# Computational notebook: a three-helix minibinder against a DUF3108 protein

## The starting design

The target is a DUF3108 domain-containing protein from Burkholderiales bacterium. Every structure and every binding outcome below is computed; nothing has been measured at the bench.

Target sequence: MNTLISRTCIALACAAAFCQTAQADVAPPRVEAPLPTAVGSRFSYVDGAFLLKCNRWEVKEVANSSGLTVSKCGENTMYVTADAMNPVKAVNEDGKTVASFTPFYPDLNFPLFVGKKWTGKYKGQKGIQKWTSEVNCESAAFESVTTKAGKVDAFRIECKDNWDAGIIFINGTKQSTRWYAPSVGLIVKSINEDSEWNIEVAGADWK

Starting binder sequence: SRRVTAILRELLESMEEILEEARENGSDEPEKLAALAALAEKVRAALANDGDEDDVEDVQRSFKETGFGNM

Modelled complex:
Amino acid sequence: MNTLISRTCIALACAAAFCQTAQADVAPPRVEAPLPTAVGSRFSYVDGAFLLKCNRWEVKEVANSSGLTVSKCGENTMYVTADAMNPVKAVNEDGKTVASFTPFYPDLNFPLFVGKKWTGKYKGQKGIQKWTSEVNCESAAFESVTTKAGKVDAFRIECKDNWDAGIIFINGTKQSTRWYAPSVGLIVKSINEDSEWNIEVAGADWK
Amino acid sequence: SRRVTAILRELLESMEEILEEARENGSDEPEKLAALAALAEKVRAALANDGDEDDVEDVQRSFKETGFGNM
């Protein structure tokens, strides 16, 4: 009666648990550094990036004397940190800085793995608007995300930006989500409370 | 109250610093500057009329409407 069923159930339960463990647990990756970048690498956005309305970008400098990687789209210029691809500055076709983050916006912090948390501080400027921020981010999951370029696996990184305009009572908190795809080497999608900051990658060709 | 007056004065001082910096350096955001100047005039009016907590709240809301909130 129960003894035979109990032994069989225990054996099947152990095998099932063992099989479920083996099937379910492809560990999320640990990514030590951004994908290597070379001059001439190309990437594109669906509808601009960093307040620049230009889509097809080419890397022009890698790890210059200021530690920045520089990309251009026509006369528009984008500056990111070479070690993490974190935004520093966006310059439009008229030579005007449309956004800047000093030392950088901490979108990414390598090594990346699910559960990593980090804090960054920066001074931001967008035209006459200036602020200081403390940003708290977490790499919350490694998951499939659908973009215009297709499905890719990405870290979902959730950030809370506590900003202060340096004006009494003019402060607040904003949340944002970005997906960093290690196989693409870019943040492929972002969602921000102010949607003008949103990005979506349409393609990439690293050399 | 004296506390509300101090807050409104500090807000006005901050707005005037931004406006003066933009005047000295030039700016290509004339609509934002006009909105900030109008807000500074609102604060001046509140100070002239012995402003209260409702005036502080109105200024804070108006800052959001002029786009001086973070990104």

The binder is a 71-residue minibinder with three helices. In the modelled complex, helix 1 lies along the target's greasy loop: binder Ile7 packs against target Ile168 and Phe169, Glu10 and Leu11 against Ile168, and Ser14 against Ile167. Further along, binder Glu21 forms a salt bridge with target Lys130. Glu29, in the loop after helix 1, and Lys32 and Leu33, in helix 2, sit by target Ile128. Helix 3 brings Val56 and Gln60 to Phe169, Phe63 to Ile167 and Ile170, and Phe68 to Ile128. The tail residues Asn70 and Met71 finish the interface near target Lys174 and Trp197.

This design is the first baseline. Each round mutates the current baseline.

## Round 1: S27M + F68I

Ser27 sits in the loop between helices 1 and 2 and makes only slight contact with target Ile128. Phe68, near the end of helix 3, packs against the same isoleucine.

The S27M + F68I variant may well bind the target less tightly than the baseline, by prediction. The baseline stays. The model gives no reliable placement for Met27 or Ile68, so their new contacts are unknown. Losing the aromatic ring at 68 may contribute, but the pair doesn't separate the two effects.

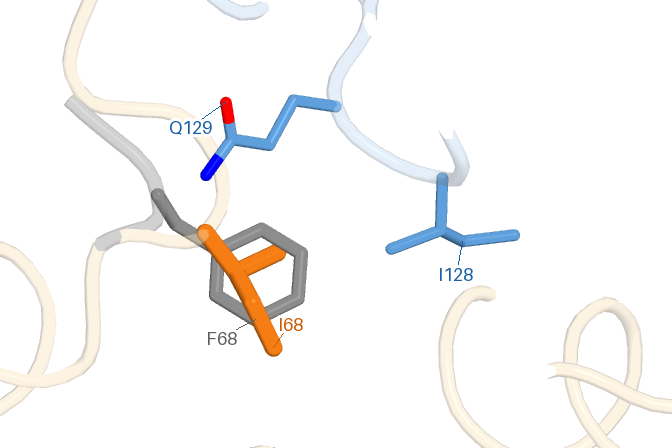
F68I in close-up, with the old side chain gray, the new one orange, and target Ile128 and Gln129 blue. Dashes in these pictures mark polar contacts in a single prediction; the text goes by what most predictions agree on, which may be fewer bonds.

## Round 2: I7Y

Ile7, early in helix 1, packs against target Ile168 and Phe169. Tyrosine is larger and adds an aromatic ring and a hydroxyl.

Benchmarked against the baseline, the I7Y variant ranks lower for predicted binding, and it is not carried forward. Where Tyr7 settles is unclear. The likely reason is size: a bulkier, more polar side chain may not fit where isoleucine does.

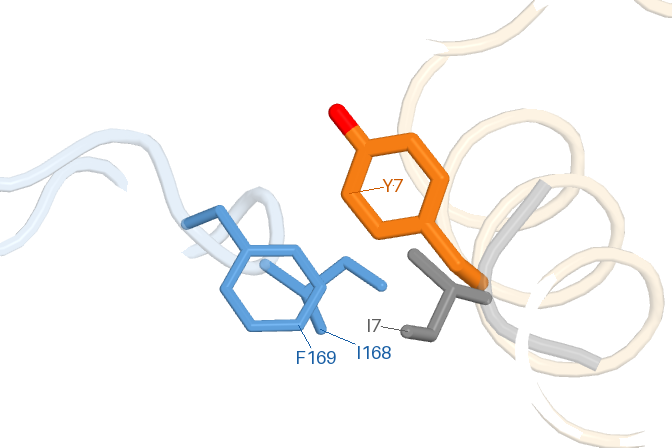
I7Y in close-up, with target Ile168 and Phe169.

## Round 3: F68K

Phe68 is mutated again, this time alone. It still packs against target Ile128 in the baseline, and lysine replaces its ring with a flexible, positively charged chain.

F68K in the binder, when compared with the baseline, produces looser predicted binding. The baseline is unchanged. Lys68 has no trustworthy modelled position. A charged side chain is probably a poor substitute for an aromatic one beside isoleucine.

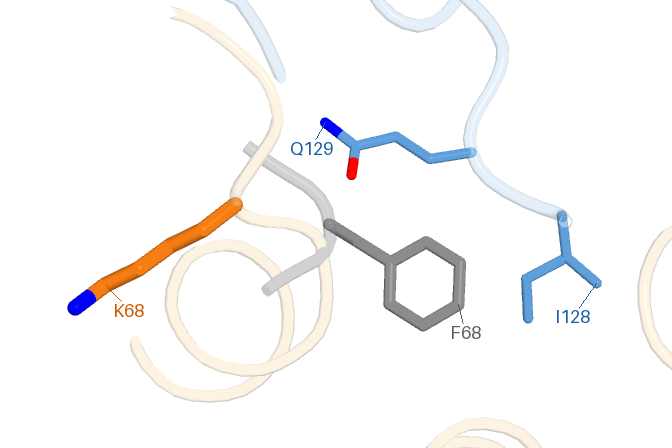
F68K in close-up, the variant laid onto the earlier design's pose, with target Ile128 and Gln129.

## Round 4: E10I

Glu10, in helix 1, rests against target Ile168. Isoleucine removes its negative charge and offers a hydrophobic surface instead.

Judged against the baseline, E10I confers diminished predicted binding, so Glu10 stays. The model leaves Ile10's position uncertain. The contacts don't explain this result, since a greasy residue facing Ile168 looks reasonable on paper.

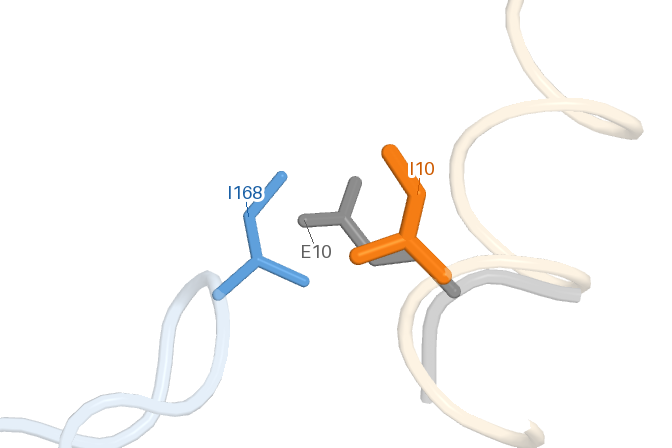
E10I in close-up, with target Ile168.

## Round 5: E10D + N70H

Glu10 again starts against target Ile168, and aspartate would keep its charge on a shorter side chain. At the other end of the binder, Asn70 makes a hydrogen bond to target Lys174 through its own backbone; histidine brings a larger, ring-bearing side chain.

E10D + N70H weakens predicted binding, and neither mutation is kept. Neither new residue is placed with any certainty. Aspartate's shorter reach toward Ile168 is one possible cause, but the histidine could equally be responsible.

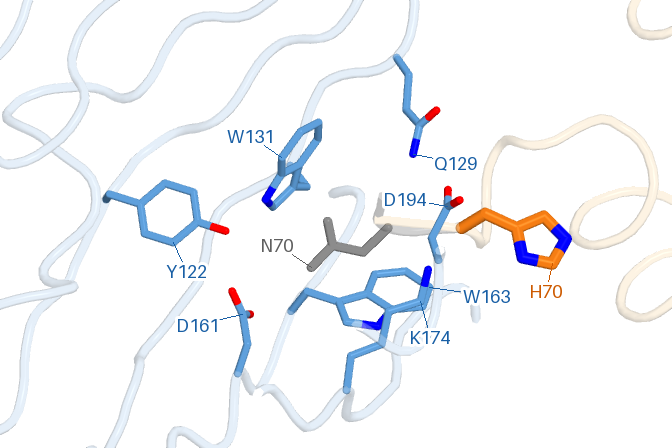
N70H in close-up, the variant laid onto the earlier design's pose, with target Gln129, Trp131, Trp163 and Lys174 among the residues drawn.

## Round 6: E21I

Glu21, toward the end of helix 1, forms a salt bridge with target Lys130. Isoleucine is hydrophobic and uncharged.

The predicted effect of E21I on binding is negative, and the baseline keeps Glu21. Ile21's own contacts can't be read from the model. The simplest inference is charge: isoleucine cannot pair with Lys130 as glutamate does.

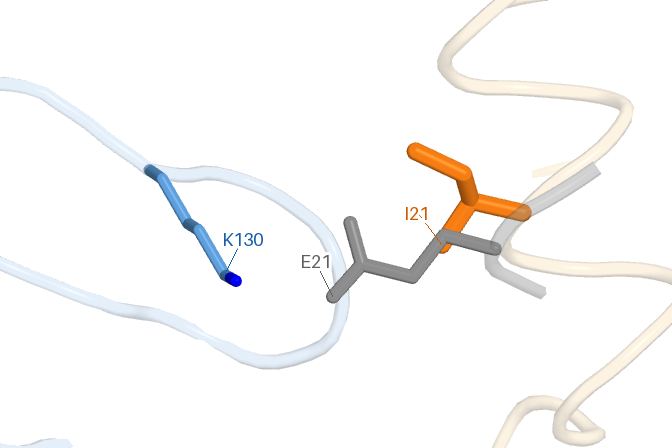
E21I in close-up, with target Lys130.

## Round 7: I7L + E29D

Ile7 packs against target Ile168 and Phe169, and leucine is a hydrophobic residue of the same size but different shape. Glu29, in the loop after helix 1, packs against target Gly127, and its side chain hydrogen-bonds to the backbone of Ile128. Aspartate keeps the charge but is shorter.

The I7L + E29D variant may well bind the target less tightly than the baseline, the model suggests. Both mutations are dropped. The poses of Leu7 and Asp29 are too uncertain to interpret. Aspartate may fall short of Ile128's backbone, though this pair cannot show which mutation matters.

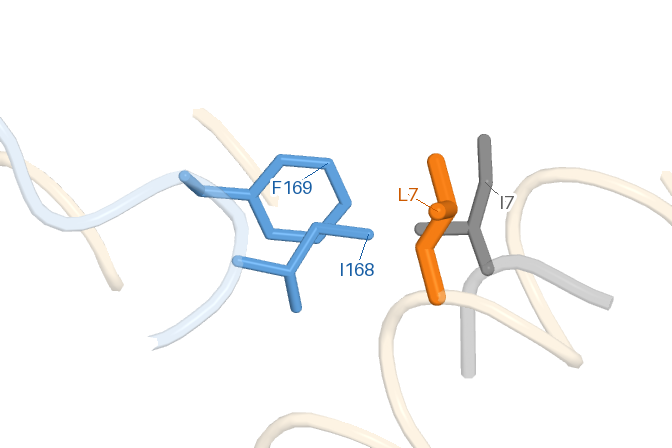
I7L in close-up, with target Ile168 and Phe169.

## Round 8: E29R

Glu29 is tested alone, from the same contacts with target Gly127 and the Ile128 backbone. Arginine is longer and reverses the charge.

Benchmarked against the baseline, the E29R variant ranks lower for predicted binding. Glu29 remains. The model doesn't commit to a location for Arg29. Positive charge is a plausible problem here, because target Lys126 is close by.

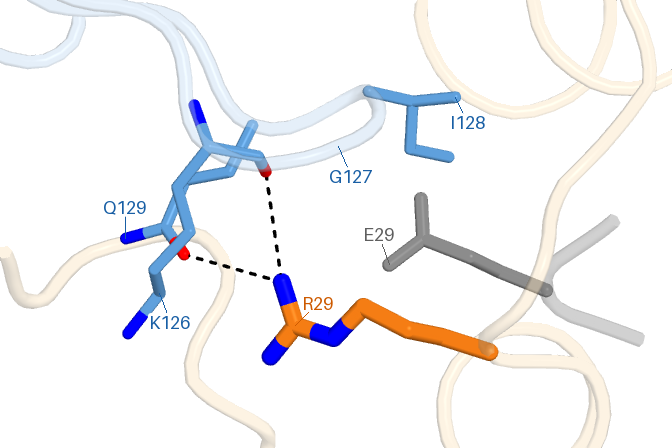
E29R in close-up, with target Lys126, Gly127, Ile128 and Gln129.

## Round 9: E29L + F68Q

This pair swaps character at two sites. Glu29, bonded to the backbone of target Ile128, becomes a hydrophobic leucine; Phe68, packed against Ile128, becomes a polar glutamine.

E29L + F68Q in the binder, when compared with the baseline, produces looser predicted binding, and the baseline stands. Neither replacement has a dependable pose. Leucine has no polar group to replace glutamate's hydrogen bond, and glutamine has no ring; either loss, or both, could matter.

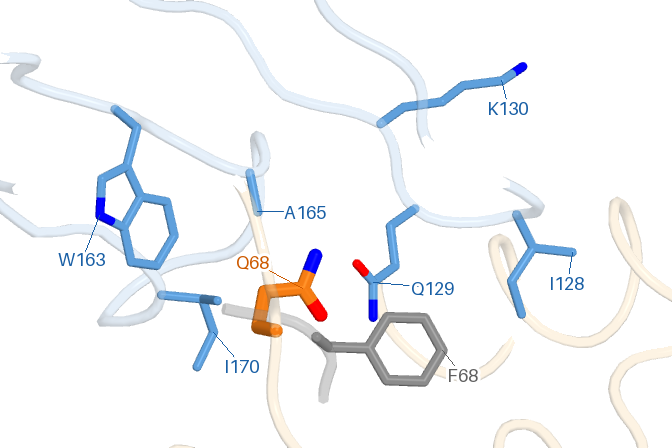
F68Q in close-up, with target Ile128, Gln129, Lys130, Trp163, Ala165 and Ile170.

## Round 10: E29D

Here the aspartate from round 7 appears without its partner. Glu29 again begins against target Gly127, with its side chain bonded to the Ile128 backbone.

Judged against the baseline, E29D confers diminished predicted binding, so it is not adopted. Asp29's contacts remain unresolved. Since the charge is unchanged, the shorter side chain is the likeliest culprit. The result also means that I7L need not be to blame in round 7.

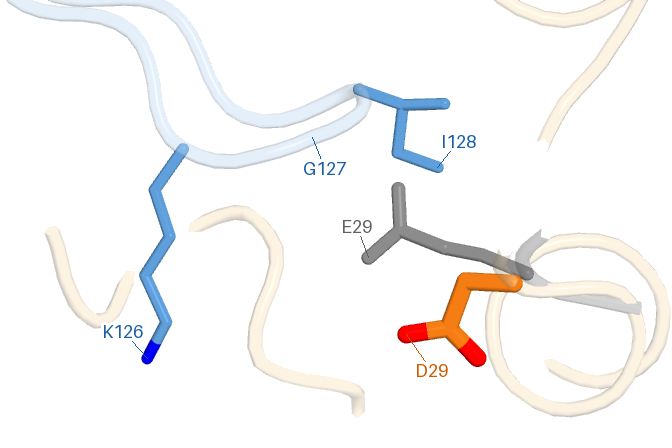
E29D in close-up, the variant laid onto the earlier design's pose, with target Lys126, Gly127 and Ile128.

## Round 11: L11V + F68L

Leu11, in helix 1, packs against target Ile168, and valine is a smaller hydrophobic residue. Phe68 packs against target Ile128, and leucine keeps the grease but not the ring.

L11V + F68L weakens predicted binding, leaving the baseline as it was. The model is unsure where Val11 and Leu68 go. Both changes trim hydrophobic bulk, which may loosen the packing, but their shares can't be divided.

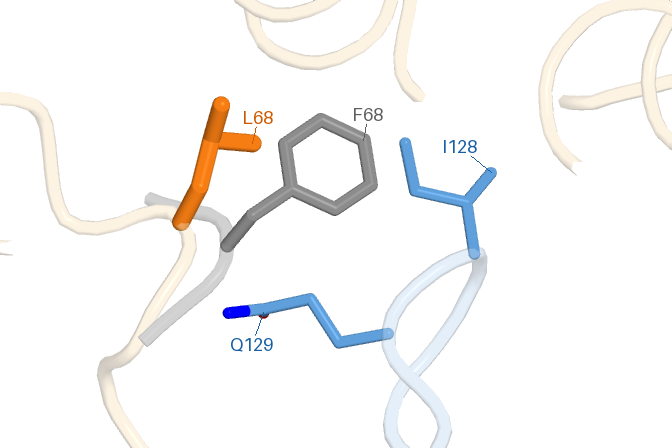
F68L in close-up, with target Ile128 and Gln129.

## Round 12: E29M + N70L

Glu29 holds the backbone of target Ile128 with its side chain, while Asn70 bonds to target Lys174 through its backbone. Methionine and leucine are both hydrophobic replacements.

The predicted effect of E29M + N70L on binding is negative, and neither is carried forward. No clear picture emerges of Met29 or Leu70 against the target. Methionine cannot supply glutamate's charge or its hydrogen bond, a probable cost, though Leu70 may contribute too.

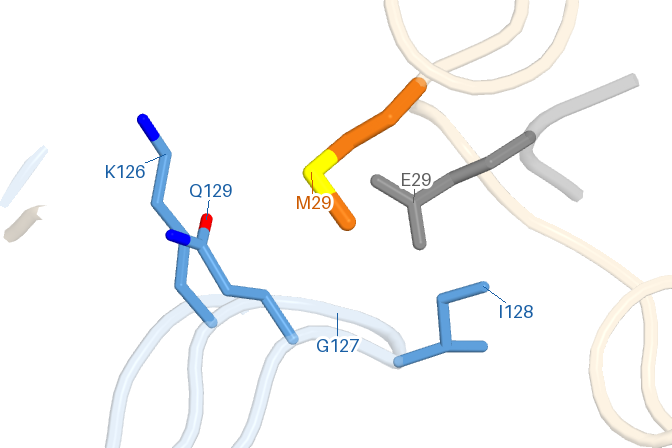
E29M in close-up, with target Lys126, Gly127, Ile128 and Gln129.

## Round 13: G67V

Gly67, beside Phe68 in helix 3, has no side chain and only grazes target Gln129. Valine adds a compact hydrophobic group.

Taken alone, the G67V variant may well bind the target much more tightly than the baseline, a large predicted gain. It becomes the new baseline. Val67 packs against target Ile128 and Gln129, and its backbone hydrogen-bonds to Gln129. Nearby, binder Lys64 reaches Trp163 and the backbone of Asn171, while Phe68 trades Ile128 for Trp163. Glu29 loses its packing on Gly127, and Lys32 is no longer close to the like-charged Lys126. The added hydrophobic surface beside Ile128 probably helps.

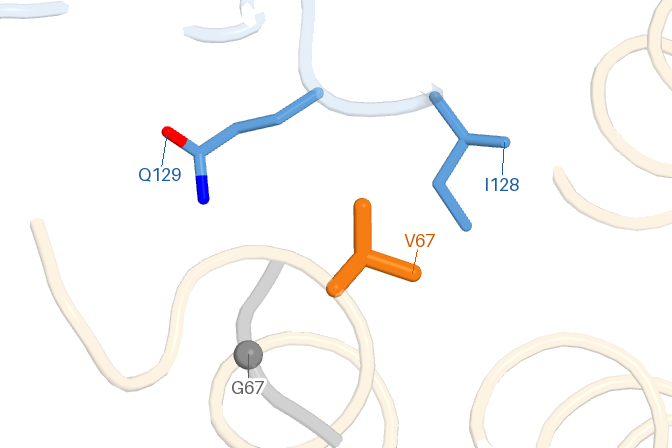
G67V in close-up, with target Ile128 and Gln129.

## Round 14: Q60V + N70S

In the G67V baseline, Gln60 in helix 3 packs against target Phe169 and its side chain hydrogen-bonds to that residue's backbone. Asn70 now hydrogen-bonds to target Gln129. Valine is hydrophobic; serine is small and still polar.

Benchmarked against the baseline, the Q60V + N70S variant ranks higher for predicted binding, and both mutations join G67V in the new baseline. Val60 still packs against Phe169, without the hydrogen bond. Ser70 hydrogen-bonds to Lys126 and Gln129, and its backbone also bonds to Lys126. Leu11 gains Ile170, and Met71 gains a backbone bond to Trp197 but loses Gln129. The richer polar contacts at Ser70 may outweigh the bond lost at 60, though the pair leaves credit unassigned.

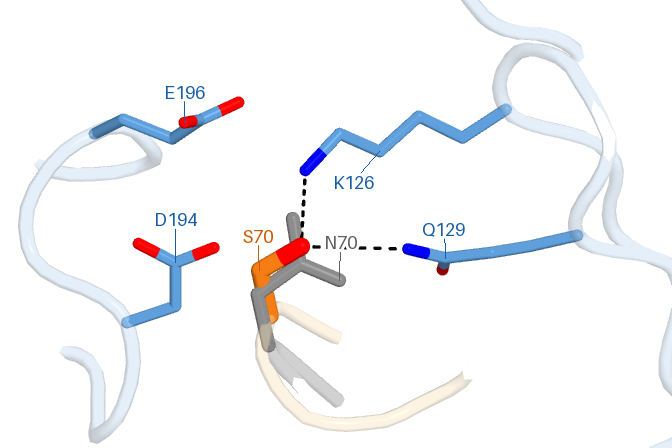
N70S in close-up, with target Lys126, Gln129, Asp194 and Glu196.

## Round 15: F63L + F68Y

Phe63, in helix 3, packs against target Ile167 and Ile170. Phe68 now lies against Gln129, Trp163, Ala165 and Ile170. Leucine removes a ring at 63; tyrosine keeps one at 68 and adds a hydroxyl.

F63L + F68Y in the binder, when compared with the baseline, produces roughly equivalent predicted binding, so the baseline stays. Leu63 keeps Ile170 but loses Ile167. Tyr68 holds its neighbors, adds Lys130 and hydrogen-bonds to that residue's backbone. Elsewhere, Ile7 gains Ile168 and Met71 gains Gln129, while Leu11 loses Ile170 and Ser70 loses Gln129. Gains and losses may simply offset.

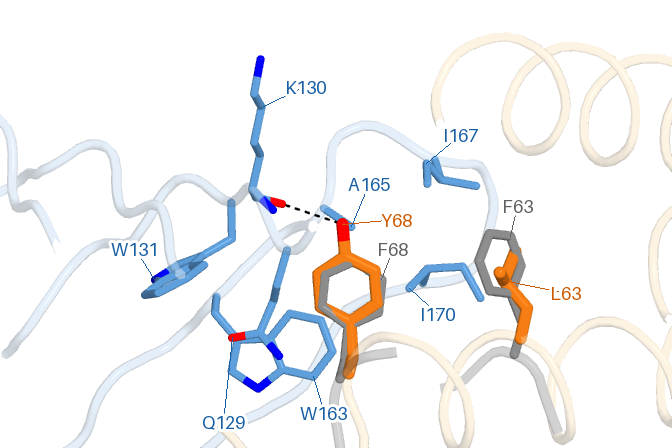
F63L and F68Y in close-up, with target Gln129, Lys130, Trp163, Ile167 and Ile170 among the residues drawn.

## Round 16: E16D

Glu16, in helix 1, has no steady contact with the target. Aspartate is equally charged and slightly shorter.

Judged against the baseline, E16D confers essentially no change in predicted binding, and Glu16 is retained. Asp16 has no steady target contact either. A small change that preserves charge, away from the interface, would be expected to matter little.

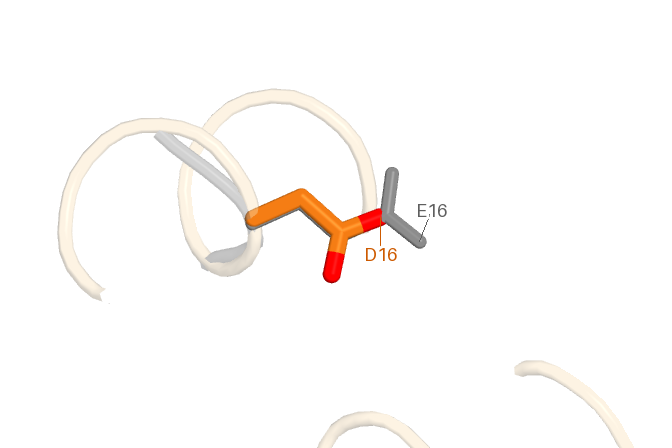
E16D in close-up, with no target residue near enough to be drawn.

## Round 17: S14L + V56F

Ser14, in helix 1, packs against target Ile167. Val56, in helix 3, has only a marginal contact with target Phe169. Both replacements are larger and hydrophobic.

S14L + V56F weakens predicted binding by a large margin, and the baseline stands. Leu14 still packs against Ile167, and Phe56 now packs against Phe169. Around them, Ile7 exchanges Phe169 for Ile168, Leu11 exchanges Ile168 for Ile167, Glu10 loses Ile168, and Phe68 gains Lys130. The added bulk may disturb how helix 1 sits, but the contacts alone don't account for so large a drop.

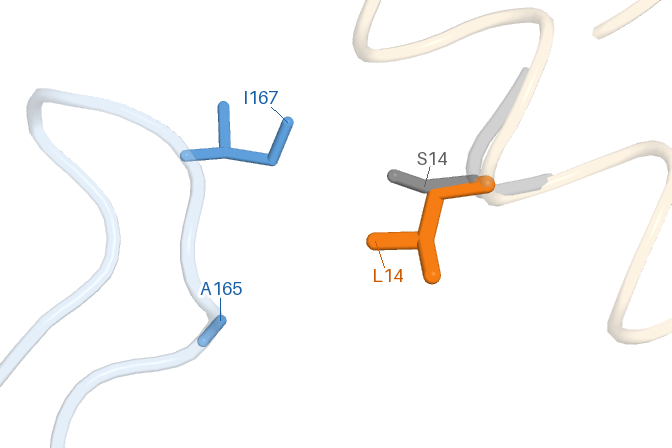
S14L in close-up, the old binder laid onto the new pose, with target Ala165 and Ile167.

## The final design

The overall best is the start plus G67V, Q60V and N70S. It is predicted to bind far better than the starting design, and its modelled interface is confident.

Final binder sequence: SRRVTAILRELLESMEEILEEARENGSDEPEKLAALAALAEKVRAALANDGDEDDVEDVVRSFKETVFGSM

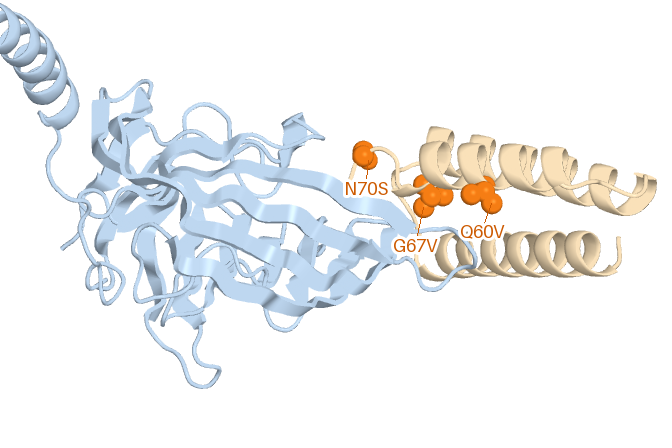
The whole final complex, target pale blue and binder pale orange, with the side chains that differ from the start shown as orange spheres.

## What this target wants from a binder

The predictions favor a hydrophobic face along helices 1 and 3, set against target residues Ile167 to Ile170. Ile7, Leu11 and Phe63 supply much of it. At 7, tyrosine is predicted to be worse; leucine was tried only alongside E29D, which is unfavorable by itself.

Position 67 favors a compact hydrophobic residue: valine for glycine, beside target Ile128 and Gln129, is the clearest single gain. Position 68 favors an aromatic ring. Lysine alone is predicted to be worse, as are pairs containing isoleucine, leucine or glutamine, while tyrosine holds level when paired with F63L.

Acidic residues suit the lysine-rich edge. Glu21 faces Lys130, and Glu29 bonds to the backbone of Ile128. Aspartate and arginine each do worse at 29, so both length and charge appear to matter. Glu10 is also best left alone, though the reason is unclear.

Valine at 60 and serine at 70 are favored together, with their separate contributions unknown. What the predictions advise against is removing the acids at 21 and 29, putting positive charge near Lys126, and adding bulk at 14 and 56 together.